Interviewer: The target is the bacterial molybdopterin synthase sulfur carrier subunit.

Target sequence: MGLNLIKVKVYSILTLKKILGQREFEVSIPPGSTVKDLLFWMINKWGDKLTRHLFTPGSNSLLPHIRLMVNGRSIEFLNGVETILQDGDEFLMLPIVSGG

Starting binder: GPLTAEELDELVDEIIKAILVEFYKANPDPVKKLDDEDATPETKKKIPSSERKLYQIIMSLIKKNKELQ

Backbone model:
Amino acid sequence: MGLNLIKVKVYSILTLKKILGQREFEVSIPPGSTVKDLLFWMINKWGDKLTRHLFTPGSNSLLPHIRLMVNGRSIEFLNGVETILQDGDEFLMLPIVSGG
Amino acid sequence: GPLTAEELDELVDEIIKAILVEFYKANPDPVKKLDDEDATPETKKKIPSSERKLYQIIMSLIKKNKELQ
């Protein structure tokens, strides 16, 4: 079937929306791409200011106050950053506010 | 006067922030209770409905904000 790329809708709120400058945008990536691949695509575009907000310095480990959701499911309930994305997926980056 | 687009967008984020604060007060670690020994990896991937409801509320606010622009 036709396309070599899938399209994922990305949504941002709060601090992440301010870093990205957009509440929603669409990313075209190869079929079989994972959440990790999407995160690196975004880091290539927004650079260090996004990296510092998502990852522990010097590592590929997500900061504990960031929750990533695919179609309303936290990736913790899926396959983590290795979760495979599908065409039409909705990706929400959810900063956990306050230490509560 | 009526809200500007920027003011409406900021209000939507303030509402989302308040919802998140209340959700994580009531659910400090929504994943921590999935360590049941009898649960399979596939069963542990079946998502609690409370997190899906949070997502639906957030997405409805984002989409309503877009409609009002």

Designer: Every structure and outcome here reflects how a predictive model sees the interface, and none is a laboratory measurement.

Interviewer: Would swapping the starting binder for the K44R/P48Q variant improve predicted binding?

Designer: Yes, and it becomes the incumbent. Both positions lie in the binder's third helix. K44 has no consistent contact, whereas R44 reaches target F77, which Q48 touches as P48 did. Arginine's flat tip can suit an aromatic ring, though either substitution could be responsible.

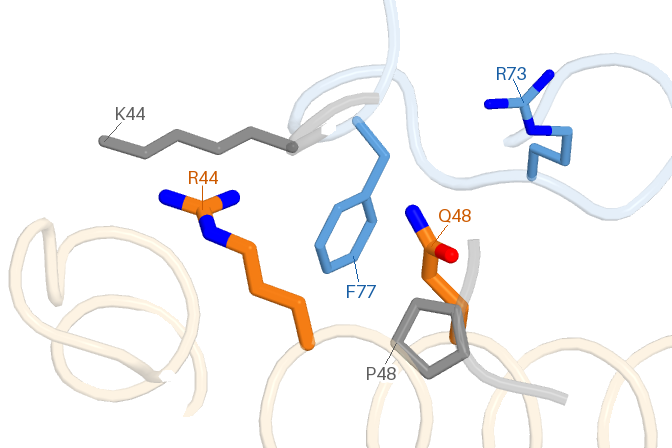
P48Q/K44R near target R73 and F77, with old side chains gray, new ones orange and target residues blue. Here and below, any dashes link polar atoms that lie close in one sampled model; the text goes by what most predictions agree on, which may be fewer bonds.

Interviewer: Tell me what I16D/E51D/Y55F does to predicted affinity.

Designer: It lowers it, so the incumbent stays. In the first helix, D16 trades a hydrophobic contact with target I13 for a salt bridge to target R23. In the third, D51 gains bonds to target R67 and S74, while F55 loses tyrosine's hydrogen bond to target E90. This round cannot separate their effects.

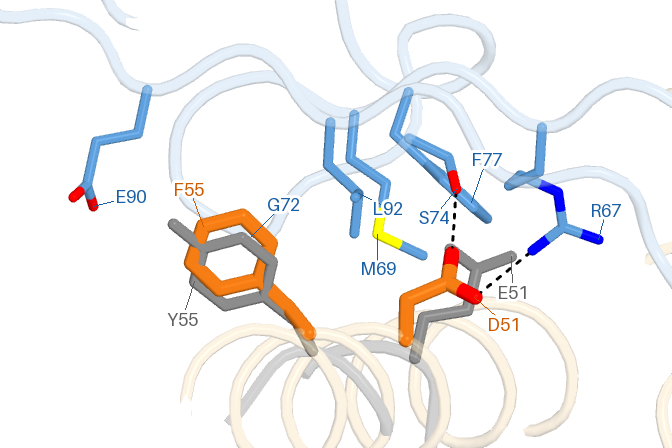
Y55F/E51D with target R67, M69, S74, E90 and L92.

Interviewer: What happens to binding when the binder carries Y24L/L34F/I62V?

Designer: It is predicted to stay level, so none is kept. L24 retains target I96 and V97 and adds S98. F34, in the second helix, spreads from target F77 to R67, S74 and E76, and V62 still meets target Y11 and R23. Touching more residues is not automatically a gain.

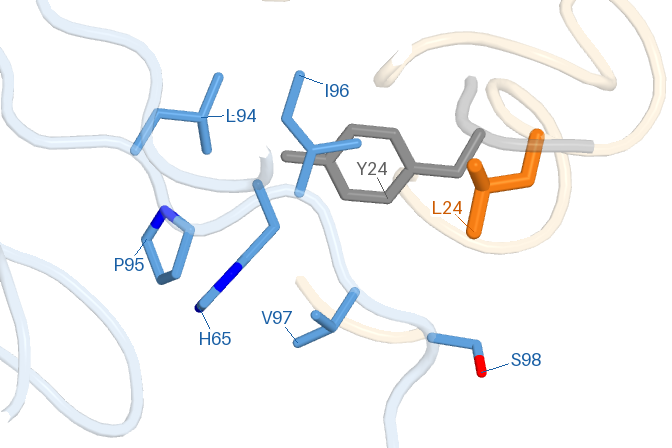
Y24L with target I96, V97 and S98.

Interviewer: Does the binder bind better with D9Q/Q48H?

Designer: No, the prediction is worse. Neutral Q9 gives up the first helix's salt bridges from D9 to target K17 and R23. H48 still rests against target F77, but binder R44 loses that ring. Either loss might matter.

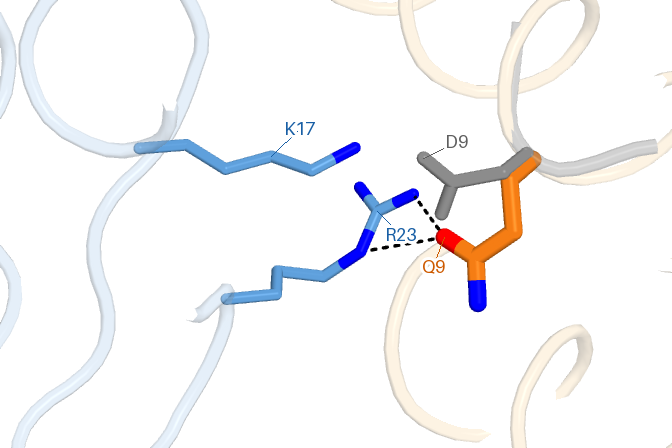
D9Q with target K17 and R23.

Interviewer: Briefly, V21I/V31N and binding?

Designer: No predicted effect, and the incumbent stands. I21 keeps target V97 but loses G99. V31 only grazes target R67, while N31 settles against target E76. These look like minor rearrangements.

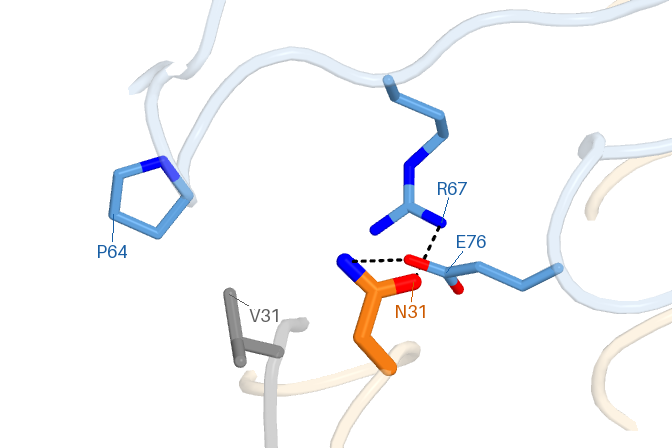
V31N near target P64, R67 and E76, with the old binder overlaid on the new pose.

Interviewer: Would replacing the incumbent with D13Q/Y55Q be an improvement?

Designer: No, it is a large predicted setback, and the binder shifts position. Q13 forfeits salt bridges to target K17 and R23, instead meeting I13, L14 and the P95 backbone. Q55 hydrogen-bonds to the backbone of target N71 but loses M69, L92 and E90. Removing a charge and a broad ring together plausibly loosens both helices.

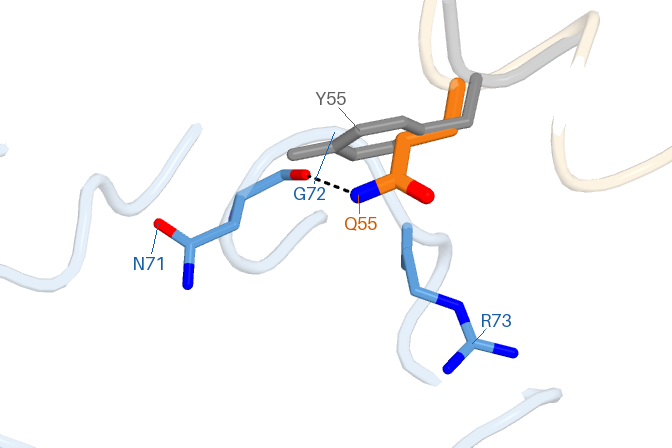
Y55Q near target N71, G72 and R73, with the old binder overlaid on the new pose.

Interviewer: What does D9A/R52V do to affinity?

Designer: It leaves predicted affinity unchanged, and is not adopted. A9 loses its salt bridges, with only a backbone hydrogen bond to target R23. Position 52 skims target G72 before and after. So the charge at 9 may be dispensable, unless R52V compensates, and it need not explain the D9Q/Q48H result.

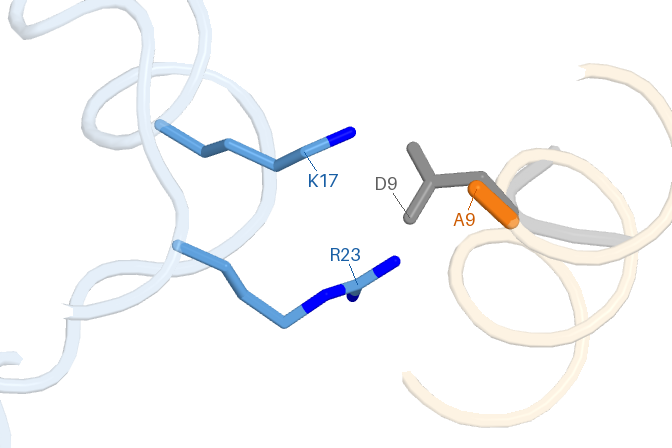
D9A with target K17 and R23.

Interviewer: What happens to binding with Y24W/P30E?

Designer: It is expected to hold steady, so the incumbent remains. W24 adds target L94 to I96 and V97, while E30 loses proline's contact with target R67. Position 24 seems to accept various large hydrophobic side chains.

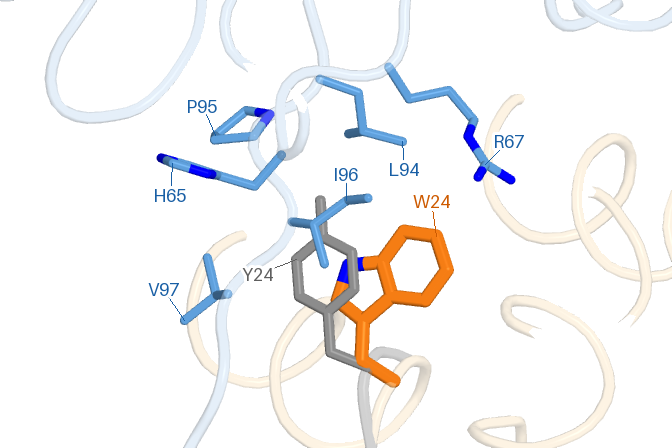
Y24W with target L94, I96 and V97.

Interviewer: Does the binder bind better with E51D/Y55F?

Designer: Yes, it is predicted to, and this becomes the incumbent. Like E51, D51 touches target M69, but the shorter acid also forms a salt bridge with R67 and a hydrogen bond with S74. F55 still covers target M69, N71, G72 and L92, suggesting the ring matters more than the hydroxyl. Round two differed only by I16D, so that substitution was the liability there.

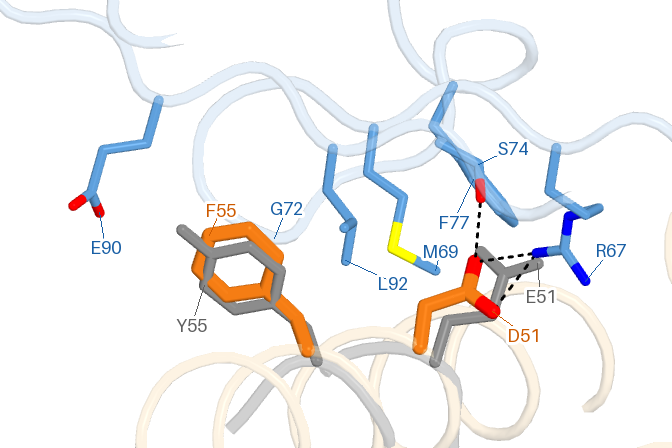
Y55F/E51D with target R67, M69, G72, S74 and L92.

Interviewer: In brief, Q48V/M59W/N65Q and binding?

Designer: They greatly impair predicted binding and are dropped. V48 keeps target F77, W59 hydrogen-bonds to target Y11 and E90, which methionine simply touched, and Q65 hydrogen-bonds to target R23. Those contacts don't explain the fall, although the first helix does lose some contact with target L14 and K17.

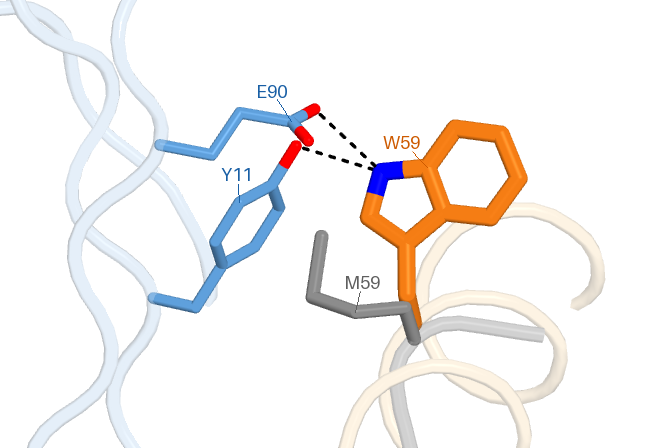
M59W with target Y11 and E90.

Interviewer: Would the I16L/M59F variant improve on the incumbent?

Designer: No, it is a predicted setback. L16 holds target I13 but loses L14. F59 keeps methionine's partners, yet binder K63 loses its salt bridge to target E90 and sits near the like-charged target K9. Both aromatic replacements at 59 accompany declines, so flexible methionine may fit better, though neither comes alone.

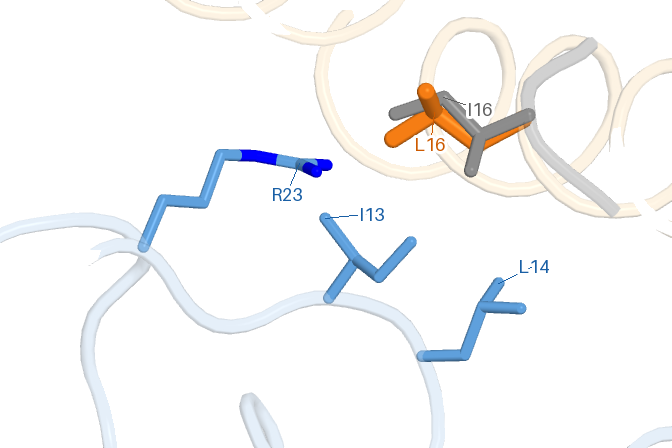
I16L with target I13, L14 and R23.

Interviewer: Tell me what D29N/V31Q/L54M does to affinity.

Designer: Predicted affinity is unchanged, and nothing carries forward. Loop position 29 still only brushes target H65. Q31 hydrogen-bonds to target E76, and M54 fits closer against target M69 and L94. Binder D51 loses its bond to target S74, perhaps offsetting those gains.

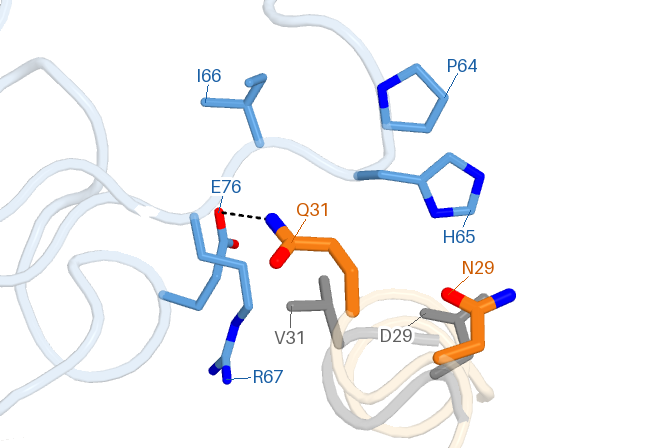
V31Q/D29N with target H65, R67 and E76.

Interviewer: What happens when the binder carries V12R/Y24R/K63Q?

Designer: Modelled binding deteriorates sharply, so the incumbent stays. Replacing valine with R12 puts a positive charge beside target R23. R24 exchanges hydrophobic contact with target V97 for a hydrogen bond to its backbone, and Q63 gives up the salt bridge to target E90. Each is a plausible cost.

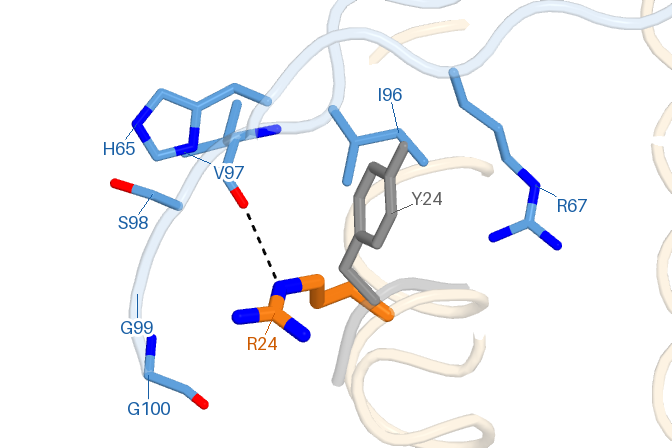
Y24R with target R67, I96, V97 and S98.

Interviewer: Is binding better with Y24Q/F55P?

Designer: No, it is predicted to be far worse. Q24 still touches target V97 and bonds to its backbone. P55 keeps target M69 and G72 but loses N71 and L92. Proline can also distort a helix, which may be why binder R44 and I47 leave target F77.

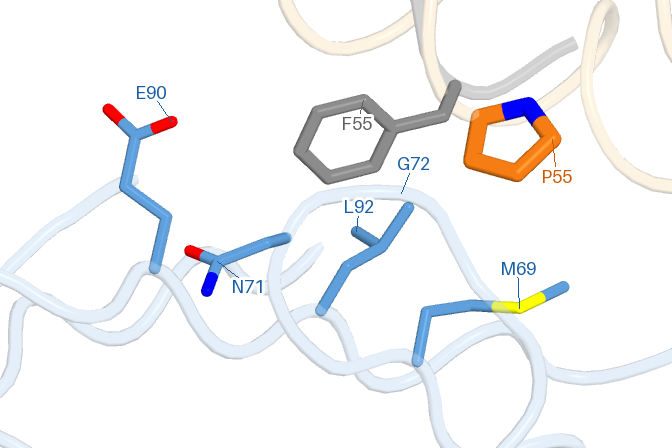
F55P with target M69, N71, G72 and L92.

Interviewer: Briefly, I16D/N27V/N65H and binding?

Designer: They improve predicted binding, giving a new incumbent. N65 hardly reaches target R23, whereas H65 lies against it and hydrogen-bonds to it. V27, in a loop, makes a faint new contact with target R67. D16 keeps isoleucine's contacts with target I13 and L14, this time without a salt bridge. Since I16D hurt earlier, its companions may outweigh it or change its setting.

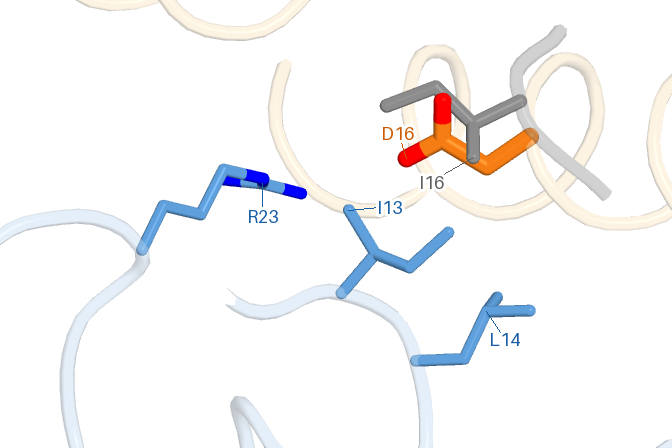
I16D with target I13, L14 and R23.

Interviewer: Would swapping the incumbent for D29Y/L34V help?

Designer: No, it is a large predicted setback. Y29 leaves target H65 for R67 and I96, while the smaller V34 still touches target E76 and F77. Binder F23 loses target R67, and binder Y24 loses its bond to the target H65 backbone. The tyrosine may displace its neighbours, or valine may suit the helix poorly.

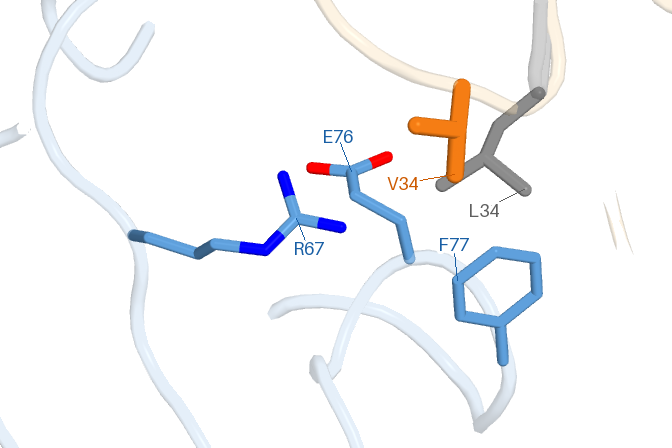
L34V with target R67, E76 and F77.

Interviewer: Which design is best overall?

Designer: The one from round fifteen, carrying I16D/N27V/K44R/P48Q/E51D/Y55F/N65H. It is predicted to bind far better than the start, with a confidently modelled interface.

Its sequence: GPLTAEELDELVDEIDKAILVEFYKAVPDPVKKLDDEDATPETRKKIQSSDRKLFQIIMSLIKKHKELQ

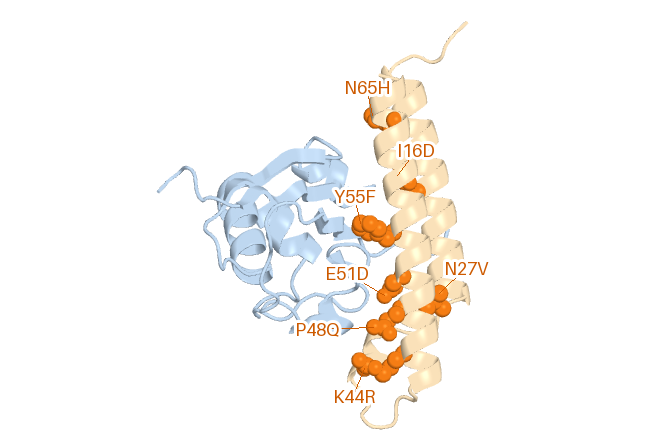
The final complex, with the target pale blue, the binder pale orange and side chains that differ from the start as orange spheres.

Interviewer: What does this target want from a binder?

Designer: The predictions favor an aromatic ring at binder position 55, over target M69 and L92, and a short acid at 51, facing target R67 and S74. Binder L34, R44, I47 and Q48 gather around target F77. Hydrophobic side chains at 20 and 24 suit the target stretch from L94 to V97, while I58, M59 and I62 cover the area around target Y11 and I13. Binder acids, including D13, complement target K17 and R23, with H65 also engaging R23.

The predictions disfavor variants with glutamine or proline at 55, arginine or glutamine at 24, aromatics at 59, tyrosine at 29 paired with valine at 34, or added positive charge beside target R23. These all come in combinations, so individual blame remains an inference, and an extra hydrogen bond is no guarantee of better predicted binding.